A loop methionine stood out at this site on the Arabidopsis thaliana probable RNA 3'-terminal phosphate cyclase-like protein, with both CDR2 and CDR3 of the starting nanobody resting against it. All structures and binding outcomes here were computed, and none was checked by experiment.

Target: MVMMKKMKGSQSFRQRLLLSTLSSTPISIDEIRADETIPGLRPHEVNLLRLLEIVTDDAVVDINETGTRLKYKPGTIVGGKNLVHSCSLSRSIGYYLEPLLLLGLFGKKPLSIRLKGITNDPRDASVDTFRSTTLNIIKRFGVPAEDLELKIEARGVAPNGGGEVLLTVPNIKTLSAVHWVEEGMVKKIRGTTFSTRVTSDFEHSMRFAARGIFNNLLPDVHIFQDHRAGAQAGKSPGYGISLAAETTTGCFISADTTVSCERPDETGELDVEKKERSPAEDTGVEVASWLLQEIEKGGVVDSTHQGLLFLLCALSEQDVSKVRVGTLSPYAVETLRNIKEFLGVKFAIKPDPLTGTVILKCTGSGLINLSRKLS

Starting nanobody: EVQLVESGGGLVQPGRSLTLSCAASGFTFSSYAYGWYRQAPGKQRELVAAISGGSTLYADSVKGRFTISRDNAKNSIYLQMNSLRPEDTALYYCARGRKYWVTYFDYWGQGTQVTVSS

A model of the two together, with the target as the first chain:
Amino acid sequence: MVMMKKMKGSQSFRQRLLLSTLSSTPISIDEIRADETIPGLRPHEVNLLRLLEIVTDDAVVDINETGTRLKYKPGTIVGGKNLVHSCSLSRSIGYYLEPLLLLGLFGKKPLSIRLKGITNDPRDASVDTFRSTTLNIIKRFGVPAEDLELKIEARGVAPNGGGEVLLTVPNIKTLSAVHWVEEGMVKKIRGTTFSTRVTSDFEHSMRFAARGIFNNLLPDVHIFQDHRAGAQAGKSPGYGISLAAETTTGCFISADTTVSCERPDETGELDVEKKERSPAEDTGVEVASWLLQEIEKGGVVDSTHQGLLFLLCALSEQDVSKVRVGTLSPYAVETLRNIKEFLGVKFAIKPDPLTGTVILKCTGSGLINLSRKLS
Amino acid sequence: EVQLVESGGGLVQPGRSLTLSCAASGFTFSSYAYGWYRQAPGKQRELVAAISGGSTLYADSVKGRFTISRDNAKNSIYLQMNSLRPEDTALYYCARGRKYWVTYFDYWGQGTQVTVSS
């Protein structure tokens, strides 16, 4: 029988709540930013707790007056349809999508939830990356492809958001273990640019610059434009680009970013600056170059998806999963630590010096969705 | 110094087999992808097969007949060519490229001639 797990500090807040809920482990977190000028939980962290109250039954959340102490007793994951949640604007919808994708799989009912807020922000993976890459990673663990979907209804960027997505997640009984060690070779690149409350010329500039990087690498490159106007453009000006490479073995490697609209100078003089590379061109080059770097690191996922990959392996059936990744990120190492603490799953880590990659193996915890409604 | 040295070319009859070899030296073998290209007289150089790690890729015209492989211990890449046809006649090049990419090659061998005729 697991009593309340005691923890300190603000680190890993999202993963601690996710793992607490999936493992039915009550937690007590003290000293949350207790020594900072503005102590306690941040708006997006409180907002995540509200989201957990929407998708679970009987969760108990107790926060002290300063927000420096949280006692969380997880509820039963229910899911459901026609749910709506307004995400805090201090982080993007992507902050909330990551835990929701895993929680929704283990609900009593399939999850259909509308999330309102910021769709694209550099601090979190964009909704485009979730659609192009993140969902495909999850599907490899035996999740029905047609029932796992993310629709982008409106776009929104910082500071005022106004975006909206519809997330659909099937409820499942178990996740399958995987043997996923072959990266393959890049066979095509797909991307999306977007623009809200700015000229669509920014999308053309980003696309042109990114294609300039890829033209000598492969012929199958297609970057779609997604200019939004009216209600679908949210409340703030911005633009961005998301790129994903698909390999011959079905791996997806991605990179994205979002930029606030650049204001013209107060004089309106732009002639000399028109001959120089624009901020949108720089953005296109930056994301294309980042994608190349992620590909060169190797592994079946990019560095930002390592944590999700390990969570999926650890939650899967009691069989061996074996995966190859590039150099472990600090976030990935932290994820492995949290997995051990909540699930008792330990990964065997074997560097492959010939390739510069790392092989990880574990026996999954065998999480079974006992709440799942059968036929 | 980076070197790629092809061998094993020659004259063969249609329907027969031939094995091409490529010895690599002057760099860390496992850090790169490798490919076989061919160029027939009057035609553009075309990819025949590529390998990166354990993953392979083949041109449609050779799929099922040719097999690329590598031996990390010998720093060598091979192309097994079965059921050879006259249209396979070409100068065959070994190439080194960026890992995980089949079309980004930065070094080429001098090539080995394969001629398929009666």

Numbering runs sequentially along each chain, not by an antibody scheme. Initially, binder A50, S52 and V102 surrounded that methionine, M185, while binder Y100 paired backbone to backbone with target V186.

## Trial 1: G54K, R98H, W101L

G54K, R98H and W101L were predicted to bind far more loosely than the starting design, which remained the reference. In CDR3, R98 had formed a salt bridge with target E296, and W101 had covered a hydrophobic patch of target V186, I189, L217, L218, L292 and I295. The variant could not be placed reliably, so its contacts were unknown.

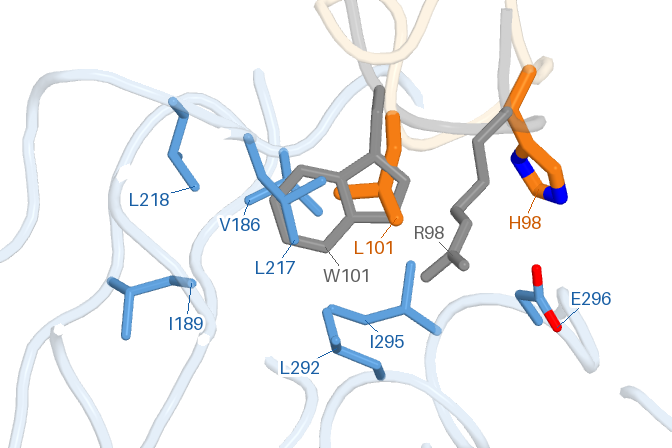
W101L and R98H near target V186, L217 and E296, with old side chains gray, new ones orange and target residues blue. Each close-up shows one of several predicted models, with close polar atoms joined by dashes; the text goes by what most predictions agree on, which may be fewer bonds.

## Trial 2: R98H, W101Y

R98H with W101Y caused a large decrease in predicted binding, and no trustworthy complex emerged. Tyrosine would bring a hydroxyl to a greasy patch, while histidine is shorter than arginine and mostly neutral, so either could have hurt.

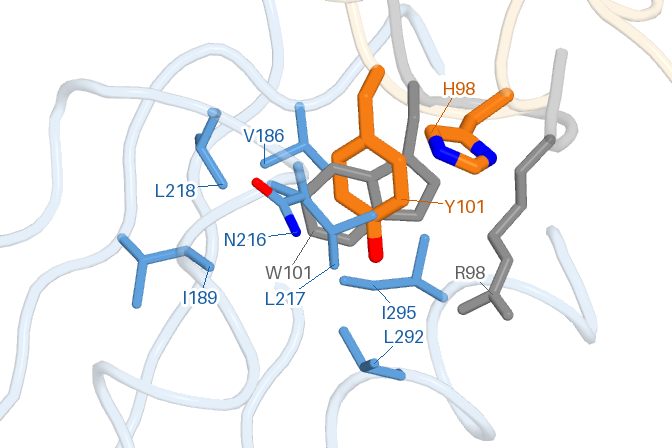
W101Y and R98H near target V186, L217 and L292.

## Trial 3: R98H, W101I

For R98H with W101I, the computed call was far worse, again without a dependable binding mode. Isoleucine preserved the hydrophobic character of position 101 but gave up the broad ring. Its effect could not be separated from that of H98.

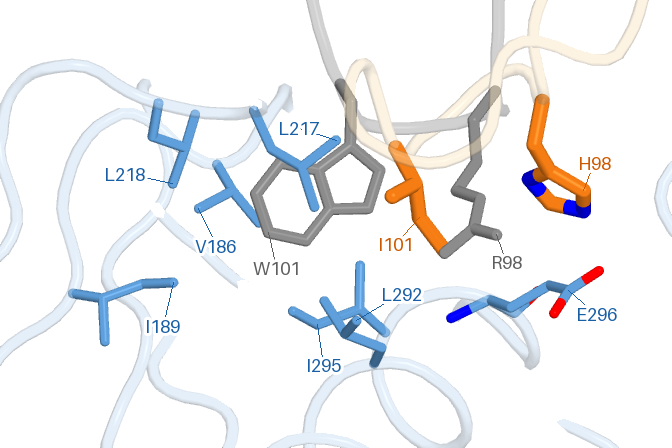
W101I and R98H beside target L292, I295 and E296.

## Trial 4: R98H, W101F

R98H with W101F was modelled as far looser than the reference, and its placement was unresolved. Even a nonpolar aromatic did not rescue the combination, which cast suspicion on the recurring R98H.

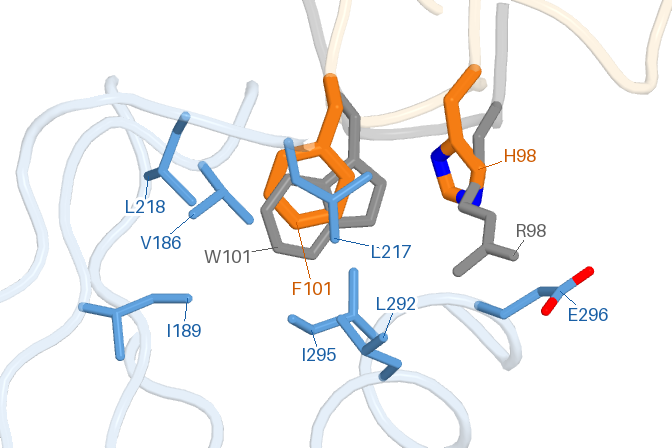
W101F and R98H among target V186, I189, L217 and E296.

## Trial 5: G54D, W101F

G54D with W101F increased predicted binding and became the reference. F101 lay against target V186, L217, L292 and I295, and the retained binder R98 gained packing against L217 and L292. In CDR2, D54 formed a salt bridge with target R324, though near the like-charged D352. The contrast with trial 4 suggested that phenylalanine was acceptable and histidine had been the problem, although position 54 also differed.

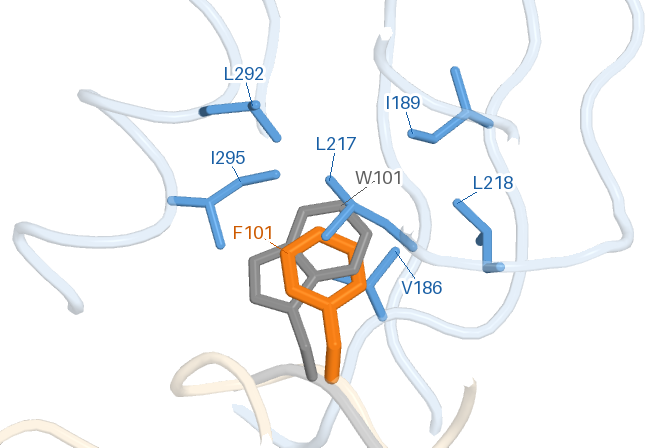
W101F against target V186, L217, L292 and I295.

## Trial 6: S31N, D54G, L57I

S31N, D54G and L57I made essentially no predicted difference and were not kept. Position 31 in CDR1 stayed off the target, and I57 touched target M185 as leucine had. Removing D54 cost the bridge to target R324 but also relieved the proximity to D352, so attraction and repulsion may have roughly cancelled.

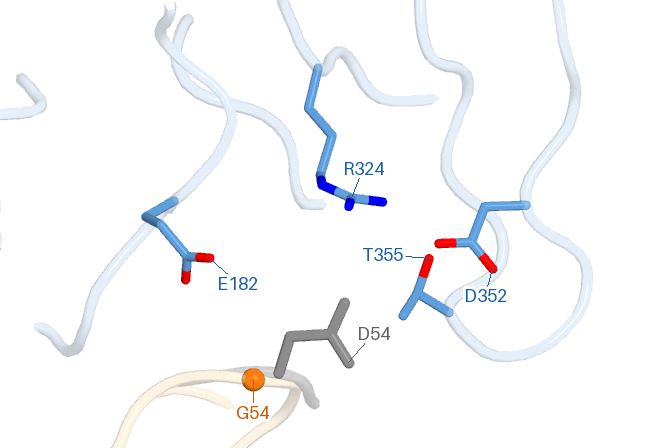
D54G near target E182, R324 and D352.

## Trial 7: S52A, D54G, L57I

S52A, D54G and L57I were expected to bind more loosely than the reference. A52 still met target M185, but binder A50 lost that contact and Y104 lost target N215. Comparison with trial 6 pointed toward S52A, although S31N was absent too, and no lost serine hydrogen bond explained it.

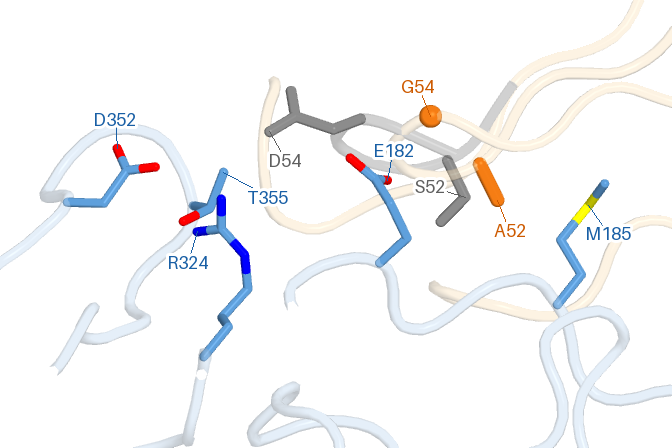
D54G and S52A with target E182, M185 and R324.

## Trial 8: I51W, Y104I

I51W with Y104I left predicted binding about unchanged, so the reference stood. Position 51 only grazed target M185 with either side chain. Y104 had spanned target N215 through P219, whereas I104 reached just N216, L217 and L218. A hydrophobic side chain over the middle of that stretch was apparently enough.

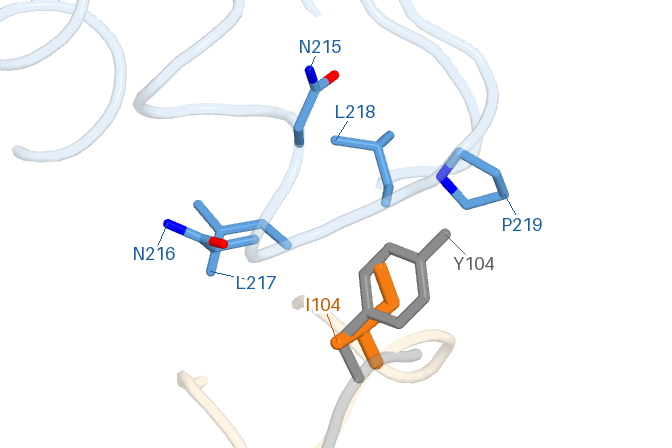
Y104I along target N215 through P219.

## Trial 9: D54K, L57I, T103E

The computed call for D54K, L57I and T103E was probably worse, and they were dropped. K54 lay against target E182 in place of the aspartate's bridge to R324, while I57 stayed on M185. E103 still touched target P219 but lost threonine's hydrogen bond to the L217 backbone. No single cause could be assigned.

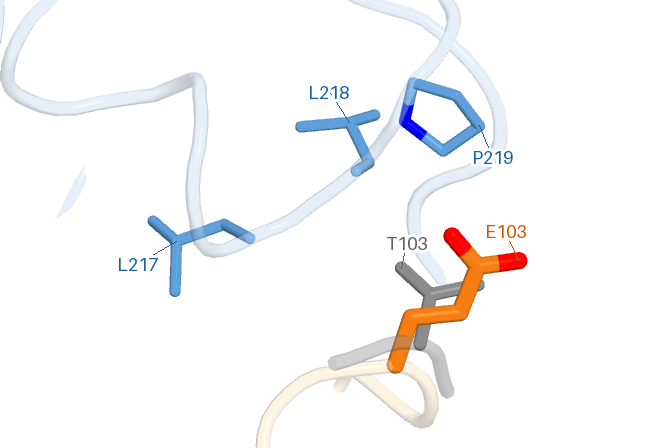
T103E beside target L217, L218 and P219.

## Trial 10: G35A, D54G

G35A with D54G was predicted to bind more tightly and became the reference. A35 made no lasting target contact, and G54 merely brushed target E183 and T355. Binder T103 exchanged its bond to L217 for packing against L218. Since earlier combinations containing D54G had brought no gain, alanine may have helped by steadying the nanobody, but the contacts did not establish that.

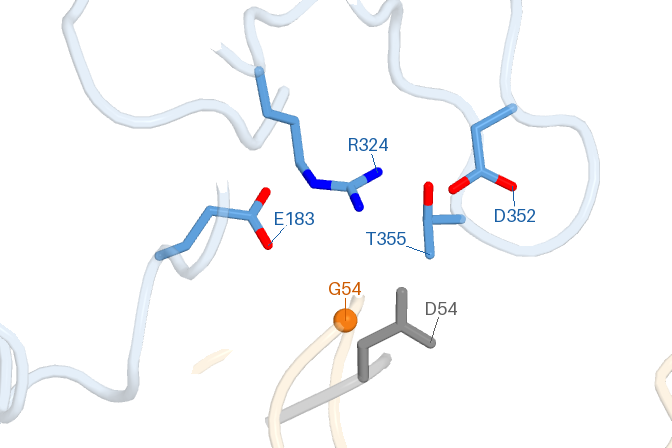
D54G near target E183, R324, D352 and T355.

## Trial 11: S30N, A35G, L57I, F105L, Y107V

S30N, A35G, L57I, F105L and Y107V gave a slight increase in predicted binding and were carried forward. Only position 57 touched the target, at M185 both before and after. Binder T103 regained its bond to target L217, while K99 lost its bond to target T355. These shifts offered no clear explanation, and A35 proved dispensable in this combination.

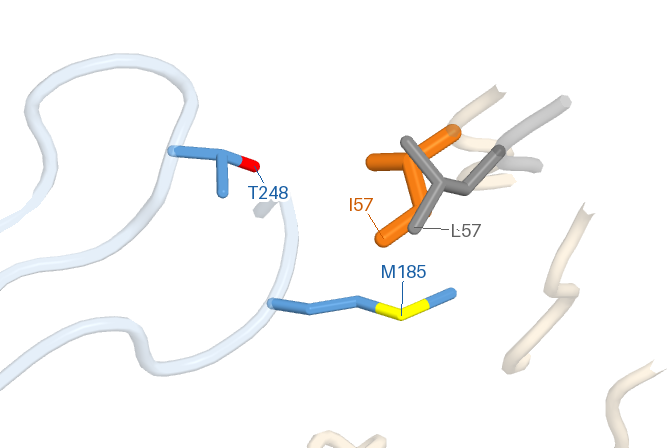
L57I next to target M185 and T248.

## Trial 12: S55T, Y104S

S55T with Y104S came out worse in the prediction. T55 kept the hydrogen bond to the target G184 backbone and added contact with M185. S104, however, touched only L217 of the target stretch that tyrosine had covered, and binder R98 slipped off L217 and L292. Since isoleucine had been tolerated at 104, lost hydrophobic bulk seemed the likelier cause.

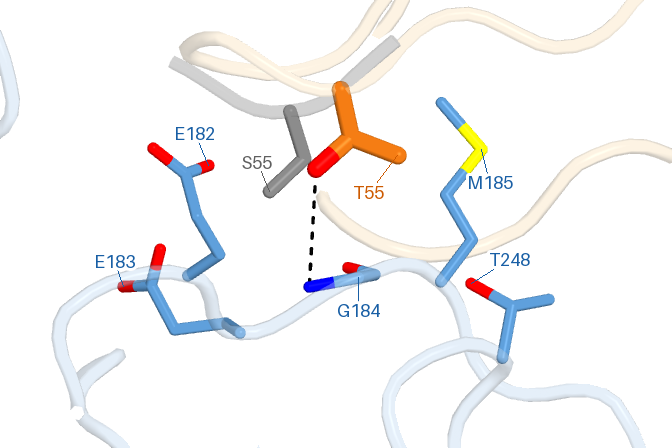
S55T beside target E183, G184 and M185.

## Trial 13: A50W, T56Y, Y100D, F101R

A50W, T56Y, Y100D and F101R were modelled as far looser than the reference, with no credible docked arrangement. Y100 had hydrogen bonded to target E183 and leaned on I295, E296 and G298. Aspartate there would face acidic neighbors, and arginine at 101 would push charge into the hydrophobic patch. Both were plausible causes, as was crowding of target M185 by W50.

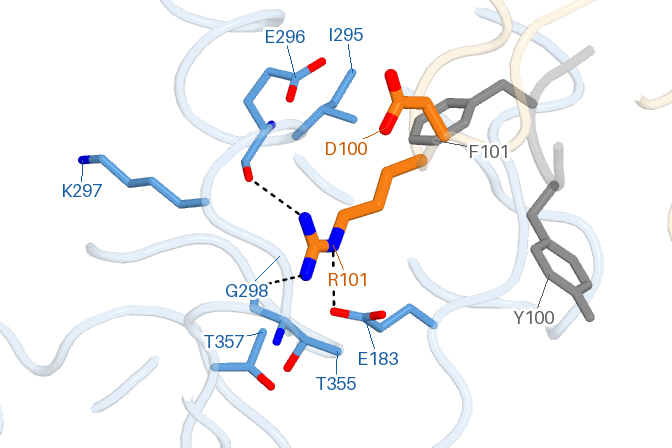
F101R and Y100D near target E183, I295 and E296, with the old binder overlaid on the new placement.

## Trial 14: N30S, T103D, Y104F, L105M

N30S, T103D, Y104F and L105M increased predicted binding and became the reference. F104 covered target N215 through P219 just as tyrosine had, so the hydroxyl appeared unnecessary. D103 gave up the bond to target L217 and rested against L218 and P219. Positions 30 and 105 had no persistent target contact, and the credit belonged to the set as a whole.

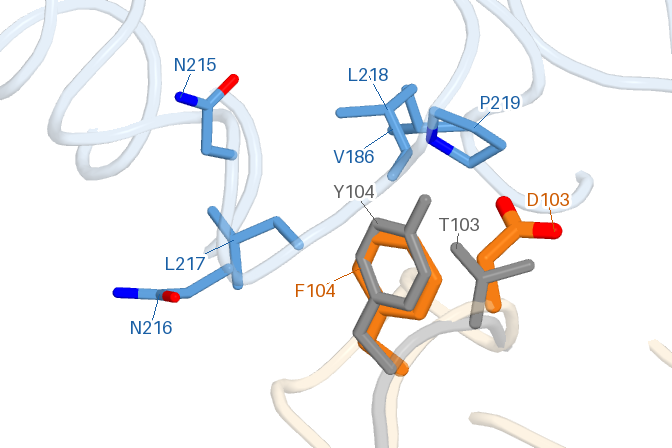
Y104F and T103D along target N215 through P219.

## What the predictions favored

The best design came from trial 14, with predicted binding far better than the start. Its net substitutions were L57I, W101F, T103D, Y104F, F105M and Y107V.

Final nanobody: EVQLVESGGGLVQPGRSLTLSCAASGFTFSSYAYGWYRQAPGKQRELVAAISGGSTIYADSVKGRFTISRDNAKNSIYLQMNSLRPEDTALYYCARGRKYFVDFMDVWGQGTQVTVSS

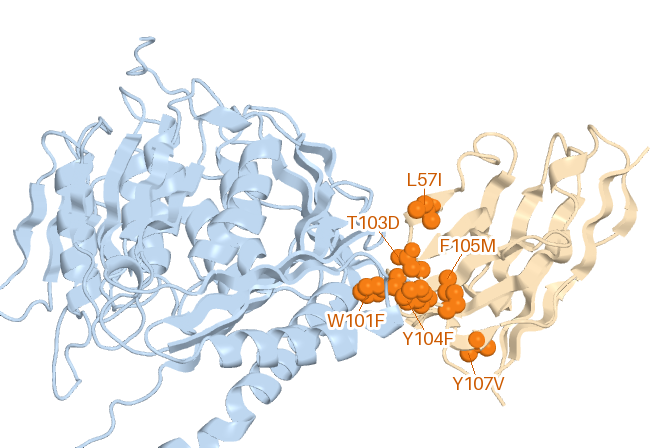
The final complex, with the target pale blue, the binder pale orange and side chains that differ from the start as orange spheres.

The predictions favored a largely hydrophobic grip by CDR3. F101 occupied the target patch around V186, L217, L292 and I295, and a bulky nonpolar residue at 104 lay along N215 through P219. Binder Y100 added ring packing and hydrogen bonds to target E183 and V186, while K99 bonded to the T355 backbone. Arginine seemed important at 98, perhaps for its long side chain, since it ended up against target L217 and L292 without its original salt bridge.

In CDR2, the favored arrangement put A50 and an aliphatic residue at 57 against target M185, kept S52, and had S55 bonding to the G184 backbone. Position 54 needed no charge. The substitutions to avoid, all inferred from combinations, were histidine at 98, charged residues at 100 and 101, a small polar residue at 104 and possibly alanine at 52.